Design review: a minibinder against a Rhodobacterales DUF6950 domain

The target is a DUF6950 domain-containing protein from Rhodobacterales, and the sequence shown may be one domain of it.
Target sequence: MVMALVDQVYLRPFEWGHSDCCTRACDVFRALHGVDPMAPLRGRYDGPVGAARLIRSYGGWQAMCATLAARAGLIDGVAASGAALGLVQNGPRDFALGIAVAGGWALPVDCGVVIAPDVVNSWGLNG

The binder is a 78-residue minibinder with helices and a three-stranded sheet.
Starting binder sequence: GNPPVETLDGPESEEELRNAIKDFAEEYNVEVDIDEALEKLKEKVDEVVGGKKEEAYVYFYIKDGKLEMEVESVSEAQ

The two are predicted to dock like this:
Amino acid sequence: MVMALVDQVYLRPFEWGHSDCCTRACDVFRALHGVDPMAPLRGRYDGPVGAARLIRSYGGWQAMCATLAARAGLIDGVAASGAALGLVQNGPRDFALGIAVAGGWALPVDCGVVIAPDVVNSWGLNG
Amino acid sequence: GNPPVETLDGPESEEELRNAIKDFAEEYNVEVDIDEALEKLKEKVDEVVGGKKEEAYVYFYIKDGKLEMEVESVSEAQ
């Protein structure tokens, strides 16, 4: 069930602020849990520079995601279960949000989904 | 994830700008003429700051398979 929803959401056409590496995981999270960490930011940027400005204004990717998760009332440091939300780092400046699934964290990629083994931070409704 | 984006803070030496372009292009496997890109970047930085005493943000990203570069002053970004 979770992977079917992930596949449906992650395959939508890419659009900054509406269907991107942050909003996609939060679409799934919202559908499953009724809580949307990205609610304050949806539609607030429309390109890569706008996204970069937002991330910088929070003090970086980790700070931004922690702030959004805290505002949404999420608990940090949760295990890869219960469709938890996780921040994956694939390079020095290459981050994305993923959803906990069997085998790790589901991330959007061009034309599909990849399962990452680890996250730098994770969040959920229950510890 | 999202298409790659890289941000550089403040004025950089020519060597630092060249290395940033080169590192971005290598990391994301983008074909680029480094010397040509550097000259364009230097022009963009000069347009934004010129001889002024302000810093600039430099953004790298990929559009249509090509390296794109944008520059904005720190004061305008805030």
């Amino acid at each position: 069930m979770v992977m079917a929803l992930v596949d449906q959401v992650y395959l939508r056409p890419f659009e900054w602020g509406h269907s991107d590496c942050c909003t996609r995981a939060c679409d799934v999270f919202r559908a499953l849990h009724g809580v949307d960490p990205m609610a304050p930011l949806r539609g607030r940027y429309d390109g890569p520079v706008g996204a970069a400005r937002l991330i910088r204004s929070y003090g970086g990717w980790q700070a931004m995601c922690a702030t959004l998760a805290a505002r949404a009332g999420l608990i940090d440091g949760v295990a890869a279960s219960g469709a938890a939300l996780g921040l994956v780092q694939n390079g020095p400046r290459d981050f994305a949000l993923g959803i906990a699934v069997a085998g790790g964290w589901a991330l959007p990629v061009d034309c599909g989904v990849v399962i990452a083994p680890d996250v730098v931070n994770s969040w959920g409704l229950n510890g | 994830g999202n298409p790659p984006v890289e941000t550089l803070d403040g004025p950089e030496s020519e060597e630092e700008l060249r290395n940033a372009i080169k590192d971005f292009a290598e990391e994301y496997n983008v074909e680029v003429d480094i010397d040509e890109a550097l000259e364009k970047l230097k022009e963009k930085v000069d347009e934004v700051v010129g001889g002024k005493k302000e810093e600039a943000y430099v953004y790298f990203y990929i559009k249509d398979g090509k390296l794109e570069m944008e520059v904005e002053s720190v004061s305008e970004a805030q």

The site on the target mixes greasy and charged ground. Phe14, Trp16, Pro48 and Val49 offer nonpolar surface, Arg53, Arg56 and Arg93 bring positive charge, and Asp94 adds a negative one. In the starting model, the binder's Asn2 and Pro3 sit against Phe14 and Trp16, with Asn2 also hydrogen-bonding to the backbone of Cys21. Strand 1 places Val5 on Pro48 and Glu6 on Arg93. Strand 2 lines up Tyr57, Tyr59 and Tyr61 over the Arg56, Val49 and Pro48 region, and strand 3 adds Glu70 on Val49 and Glu72 in salt bridges with Arg53 and Arg56. Every structure and outcome here is computed, not measured, so experiments could show different binding effects. Each mutant is judged against the baseline, meaning the best design so far.

1. This mutant carries E6G and Y59F. In the baseline, the binder's Glu6, on strand 1, forms a salt bridge with the target's Arg93. Tyr59, on strand 2, lies on Val49, Ala52 and Arg56 and hydrogen-bonds to Arg56. Against the target, the pair makes for a worse binder, by prediction, and the baseline stays. The model does not settle on a reliable placement, so there are no new contacts to read. Glycine has no charge to offer Arg93 and phenylalanine has no hydroxyl for Arg56, which probably hurts, though the two edits cannot be separated here.

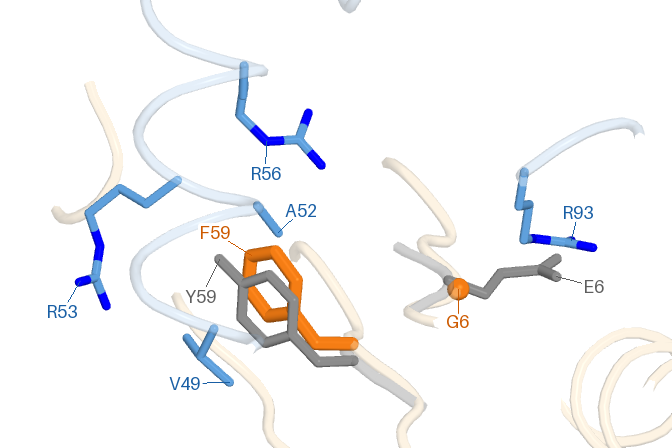
E6G and Y59F with the target's Val49, Ala52, Arg53, Arg56 and Arg93; the old side chains are gray, the new ones orange and the target residues blue. Throughout, dashed lines are the polar contacts of just the one model drawn; the description keeps to bonds found in a majority of the models.

2. The edits are G1N and E27H. Gly1, in the binder's leading loop, makes only marginal contact with the target's Cys21, Ala96 and Pro108. Glu27, on helix 1, just grazes Pro92. The short version for G1N with E27H: likely better binding, and both become part of the baseline. Asn1 now rests on Phe14. His27 hydrogen-bonds to Asp94 and to the backbone of Asn90, and lies against Asp94. Nearby, the backbone of Thr7 hydrogen-bonds to Arg93 and Tyr28 reaches Asp94, while Asn2 gives up its packing on Trp16. Removing a negative charge close to Asp94 plausibly helps, but the gain belongs to the pair.

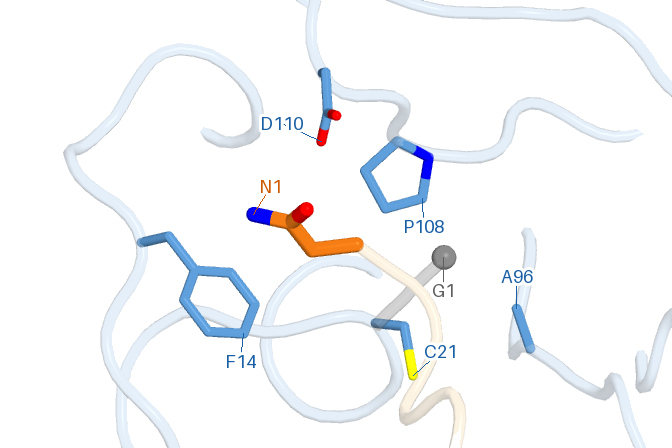
G1N beside the target's Phe14, Cys21, Ala96, Pro108 and Asp110.

3. E70L is a single edit on strand 3, where the binder's Glu70 packs against the target's Val49. E70L is predicted to weaken binding, and by a large margin, so glutamate stays in the baseline. The modelled complex no longer holds a dependable pose. Leucine should suit a valine neighbor at least as well as glutamate does, so the contacts do not explain the loss.

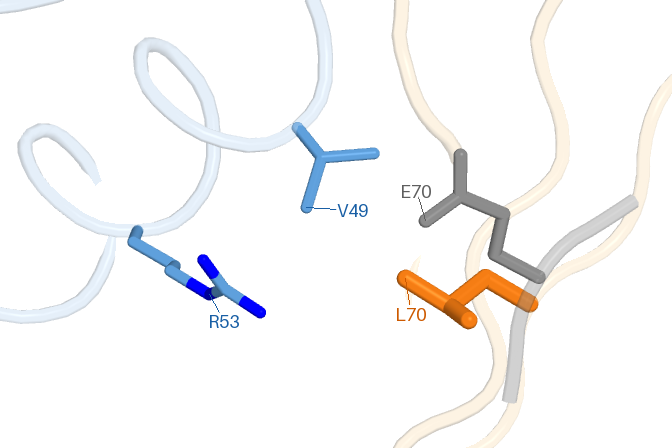
E70L near the target's Val49 and Arg53.

4. This mutant combines E68Q with E70L. Glu68, also on strand 3, has no lasting contact with the target; Glu70 packs on Val49 as before. The effect of the pair on binding, judged against the baseline, is a large predicted reduction, and neither edit is kept. Again the placement is unreliable. Changing Glu68 to a neutral residue does not rescue E70L, and the contacts offer no clear reason.

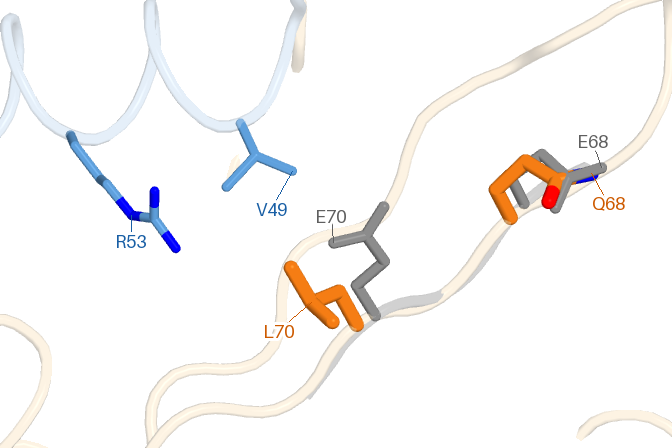
E68Q and E70L near the target's Val49 and Arg53.

5. The edits are L8V and Y59F. The binder's Leu8, on strand 1, only brushes the target's Arg93, while Tyr59 holds its place on Val49, Ala52 and Arg56 with the hydrogen bond to Arg56. With L8V and Y59F together, interaction with the target is predicted to be strongly disfavoured, and the baseline stands. No trustworthy pose emerges. The lost tyrosine hydroxyl is one likely cost; what the shorter valine adds to the problem cannot be told from this mutant.

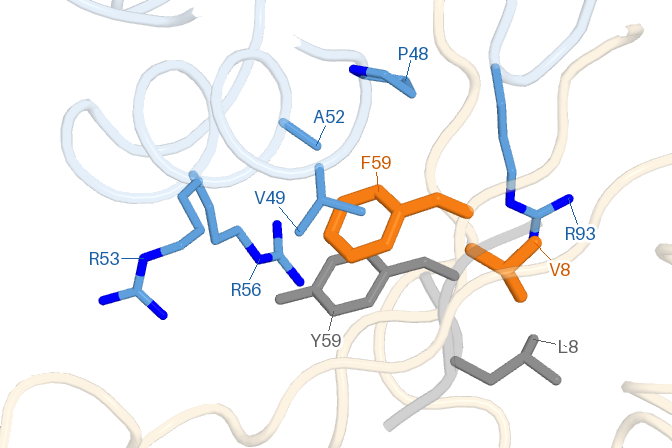
L8V and Y59F with the target's Pro48, Val49, Ala52, Arg53, Arg56 and Arg93.

6. Here Y59F stands alone. The edit keeps the aromatic ring that lies on the target's Val49, Ala52 and Arg56 but removes the hydroxyl that hydrogen-bonds to Arg56. Against the target, Y59F makes for a much worse binder in the prediction, so Tyr59 stays. The model loses its confident placement once more. With nothing else changed, the loss points to that one hydroxyl, and the missing hydrogen bond to Arg56 is the likely reason.

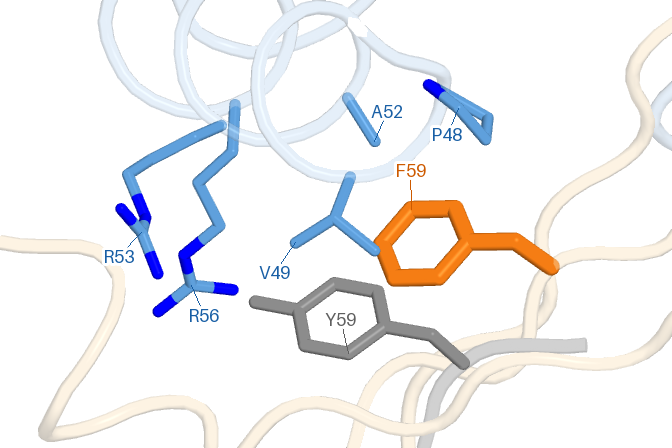
Y59F with the target's Pro48, Val49, Ala52, Arg53 and Arg56.

7. The edits are T7Y and A25L. Thr7, on strand 1, meets the target through a backbone hydrogen bond to Arg93. Ala25, on helix 1, has no steady contact. The short version for T7Y with A25L: likely worse binding, and the baseline is unchanged. Neither Tyr7 nor Leu25 finds a steady partner on the target, and the binder's Tyr28 leaves Asp94 while Tyr59 leaves its packing on Arg56. The bulkier side chains may shift the binder slightly, but which one matters is unclear.

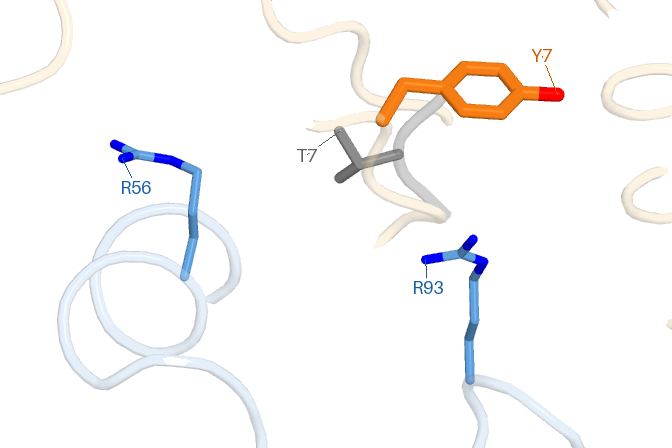
T7Y near the target's Arg56 and Arg93.

8. This mutant pairs T7Y with E70L. Thr7 again offers its backbone hydrogen bond to the target's Arg93, and Glu70 packs on Val49. T7Y with E70L is predicted to improve binding, and both enter the baseline. Tyr7 now lies on Arg56 and its side chain hydrogen-bonds to the backbone of Gly60, while Leu70 keeps the contact with Val49. Tyr59 shifts its packing from Val49 and Arg56 toward Arg53, the backbone of Ala77 hydrogen-bonds to Arg56, and Glu72 keeps its salt bridge only with Arg53. Tyrosine's longer, aromatic side chain probably accounts for the new reach at position 7. Since E70L fails without T7Y, the leucine seems to depend on its setting.

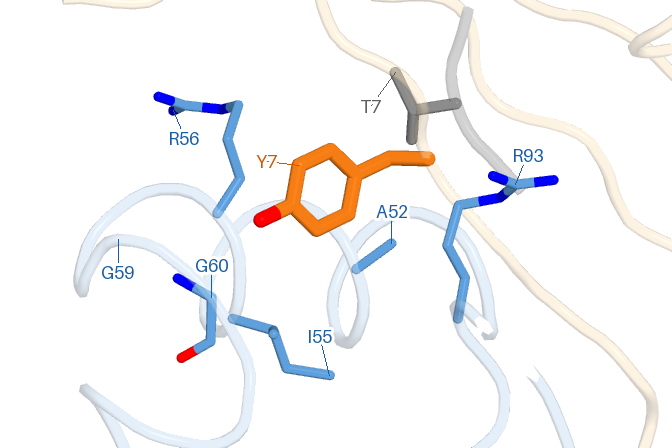
T7Y with the target's Ala52, Ile55, Arg56, Gly59, Gly60 and Arg93.

9. The edits are P3I and Y61K. The binder's Pro3, in the leading loop, rests on the target's Phe14 and Trp16. Tyr61, on strand 2, covers Pro48 and Val49. The effect of the two on binding, judged against the baseline, is a large predicted reduction, and both are dropped. The pose is no longer reliable. Lysine puts a positive charge where the target offers nonpolar surface, a likely mismatch, though the share due to P3I is unknown.

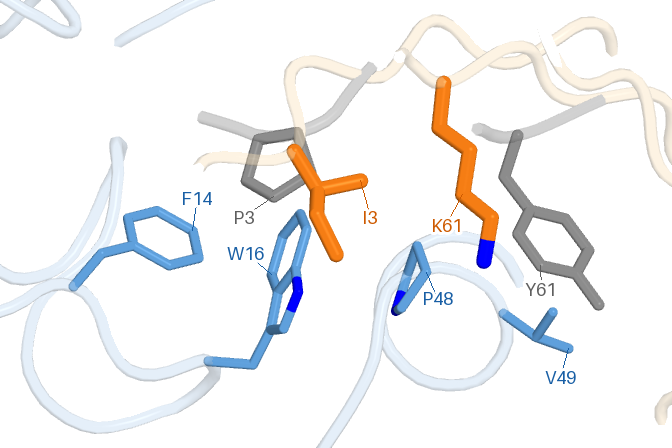
P3I and Y61K with the target's Phe14, Trp16, Pro48 and Val49.

10. This mutant carries L8E and E72D. In the current baseline the binder's Leu8 packs on the target's Arg93, and Glu72, on strand 3, forms a salt bridge with Arg53. With L8E and E72D, interaction with the target is predicted to be strongly disfavoured, so the baseline holds. No confident placement is left to inspect. Aspartate keeps the charge but is shorter than glutamate, so it may fall short of Arg53; the separate effect of L8E is not resolved.

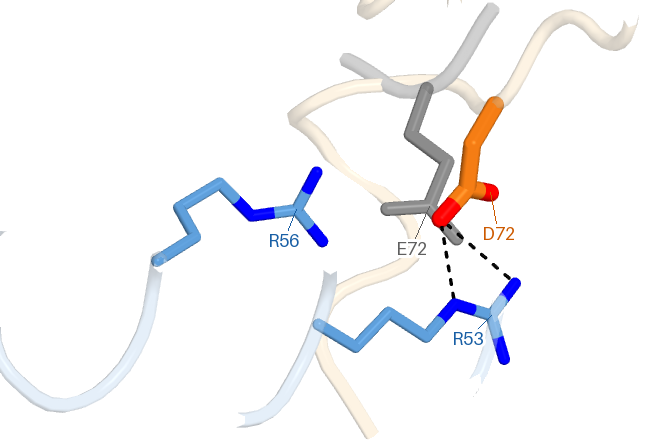
E72D near the target's Arg53 and Arg56.

11. N2F changes the leading loop. The binder's Asn2 packs on the target's Phe14 and Cys21, and its side chain hydrogen-bonds to the backbone of Cys21. Against the target, N2F makes for a far worse binder, according to the prediction, and asparagine stays. Phe2 packs on Trp16, Asp20, Cys21, Cys22 and Trp61, a broad set of neighbors. Yet phenylalanine's side chain cannot make the hydrogen bond to Cys21, and that loss probably outweighs the extra packing.

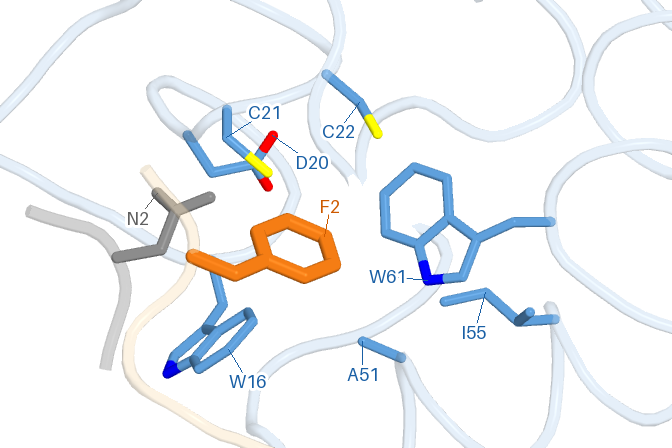
N2F with the target's Trp16, Asp20, Cys21, Cys22, Ala51, Ile55 and Trp61.

12. K53P falls in a binder loop, where Lys53 has no steady contact with the target. The short version for K53P: likely better binding, and proline joins the baseline. Pro53 does not touch the target either, and the backbone hydrogen bond from Ala77 to Arg56 disappears. The contacts therefore do not explain the gain. Proline restricts the backbone, so a steadier loop is possible, but that remains a guess.

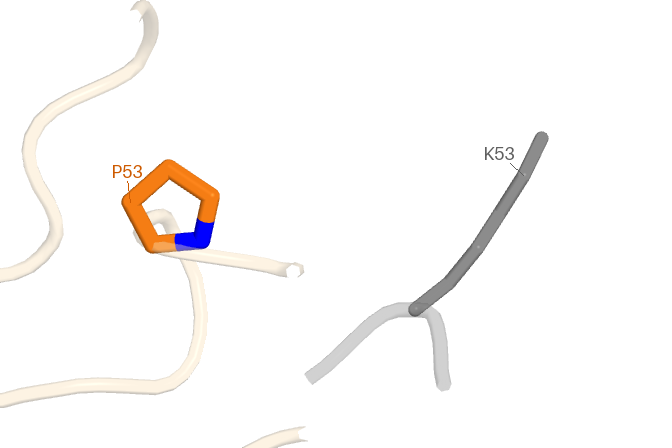
K53P in its binder loop, with the old binder laid onto the new pose and no target residue close enough to draw.

13. The edits are E47R, on helix 2, and A56V, on strand 2. Neither Glu47 nor Ala56 has a steady contact with the target. E47R with A56V is predicted to weaken binding, and neither is carried forward. Arg47 and Val56 also stay clear of the target, but the binder's Leu8 loses its packing on Arg93. How changes away from the interface cause this is not evident, and the two edits cannot be told apart.

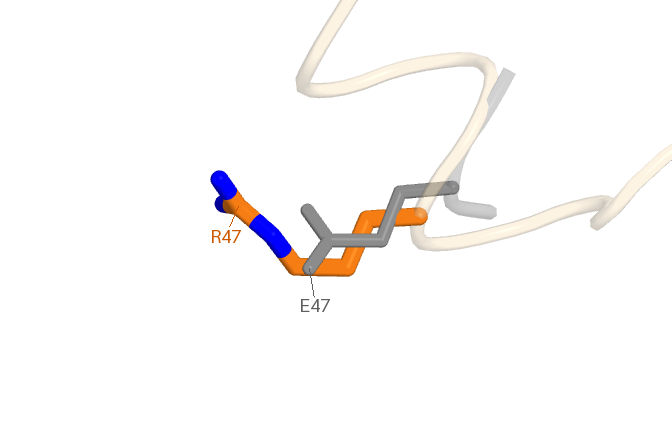
E47R on the binder's helix 2, with no target residue close enough to draw.

14. L8Q tests strand 1 by itself. The binder's Leu8 packs on the target's Arg93. The effect of L8Q on binding, judged against the baseline, is a large predicted reduction, and leucine remains. Gln8 still packs on Arg93, while Tyr7 picks up Ile55 and hydrogen-bonds to the backbone of Gly60. The listed contacts hold up or grow, so they do not explain the result; the switch from a nonpolar to a polar side chain is the likely source.

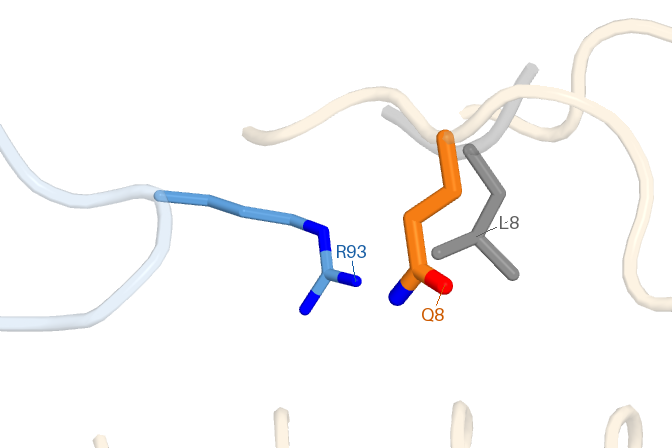
L8Q beside the target's Arg93.

15. This mutant combines P3M and Y59D. The binder's Pro3 packs on the target's Phe14 and Trp16, and Tyr59 lies on Ala52 and Arg53 with a hydrogen bond to Arg56. With P3M and Y59D, interaction with the target is predicted to be strongly disfavoured, and the baseline is kept. Met3 packs on Trp16, Asp20, Cys21, Cys22 and Trp61, Pro4 meets Trp16, and Tyr7 reaches Ile55. Asp59 gains a salt bridge with Arg56. In exchange, Asn2 loses Trp16 and its hydrogen bond to the Cys21 backbone, Tyr28 leaves Asp94, and Glu6 comes close to Asp94, which carries the same charge. That repulsion and the lost contacts probably outweigh the new ones, with the blame shared between the edits.

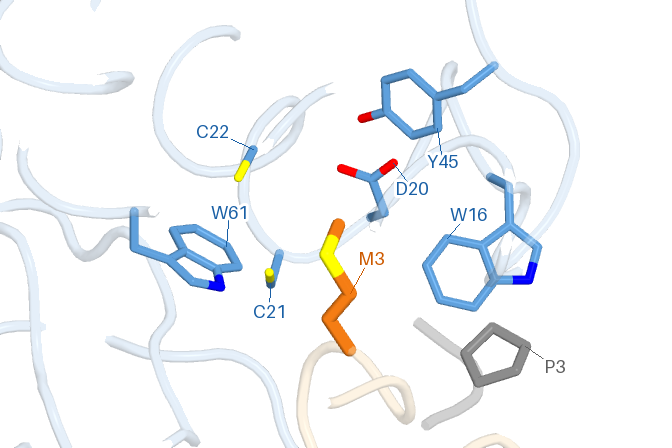
P3M with the target's Trp16, Asp20, Cys21, Cys22, Tyr45 and Trp61, with the old binder laid onto the new pose.

16. The edits are E31P, in a loop, and I62T, on strand 2. Neither Glu31 nor Ile62 makes steady contact with the target. Against the target, E31P with I62T makes for an essentially unchanged binder, by prediction, and the baseline stays as it is. Pro31 and Thr62 make no steady contact either, which fits the flat result.

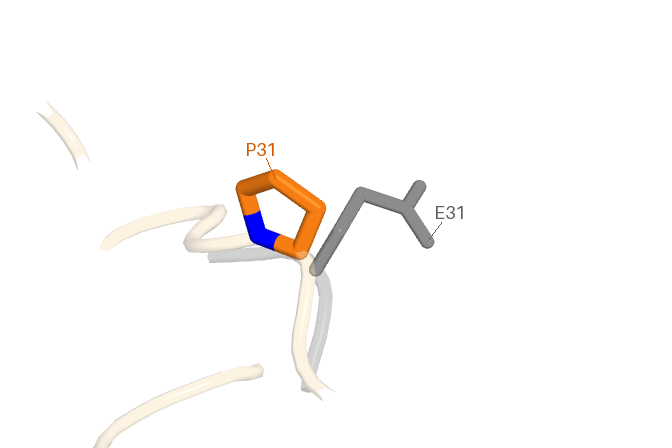
E31P in its binder loop, with no target residue close enough to draw.

17. D46E is on helix 2, where the binder's Asp46 has no steady contact with the target. The short version for D46E: likely no real change, and aspartate stays in the baseline. Glu46 does not meet the target either. The edit keeps the negative charge and adds only a little length, so a neutral outcome is unsurprising.

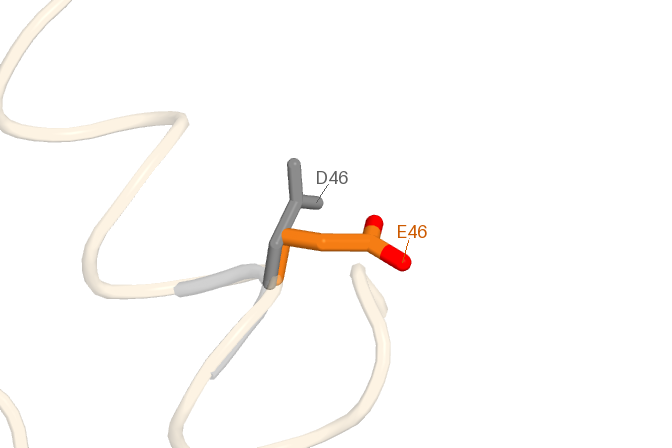
D46E on the binder's helix 2, with no target residue close enough to draw.

The overall best is the K53P mutant, which carries G1N, T7Y, E27H, K53P and E70L together and is predicted to bind far better than the starting design.
Best binder sequence: NNPPVEYLDGPESEEELRNAIKDFAEHYNVEVDIDEALEKLKEKVDEVVGGKPEEAYVYFYIKDGKLEMLVESVSEAQ

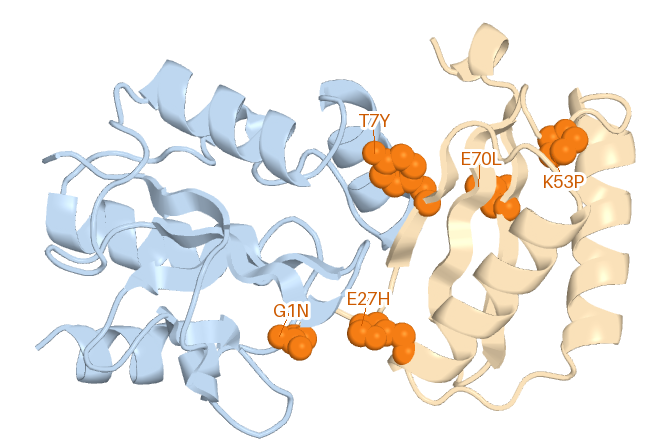
The whole complex, with the target in pale blue, the binder in pale orange and the side chains that differ from the start as orange spheres.

What this target wants from a binder, as far as the predictions favor, is a polar and aromatic face matched closely to its arginines and its greasy patch. In the leading loop, they favor a small polar side chain at position 2 that can hydrogen-bond to the Cys21 backbone; a large aromatic there gains packing and still loses. Proline at position 3, on Phe14 and Trp16, is the safer choice, although its replacements are tried only alongside other edits.

Position 59 gives the firmest lesson: keep tyrosine, with both its ring and its hydroxyl, at Arg56. Tyr61 suits the nonpolar Pro48 and Val49, and lysine there appears in a mutant that fails. Position 8 favors leucine, since glutamine alone costs a great deal. Negative side chains at positions 6 and 72 suit Arg93 and Arg53, and the length of glutamate may matter at 72, but those edits never stand alone.

Near Asp94, histidine at position 27 looks better than glutamate, with G1N sharing the credit. Tyrosine at position 7 and leucine at position 70 are favored together, while E70L without T7Y fails and T7Y with A25L does worse. Away from the interface, K53P shows that a loop edit can help without touching the target, and E47R with A56V shows that distant edits can also hurt. Above all, avoid trading a specific hydrogen bond for more packing, and avoid placing negative charge beside Asp94.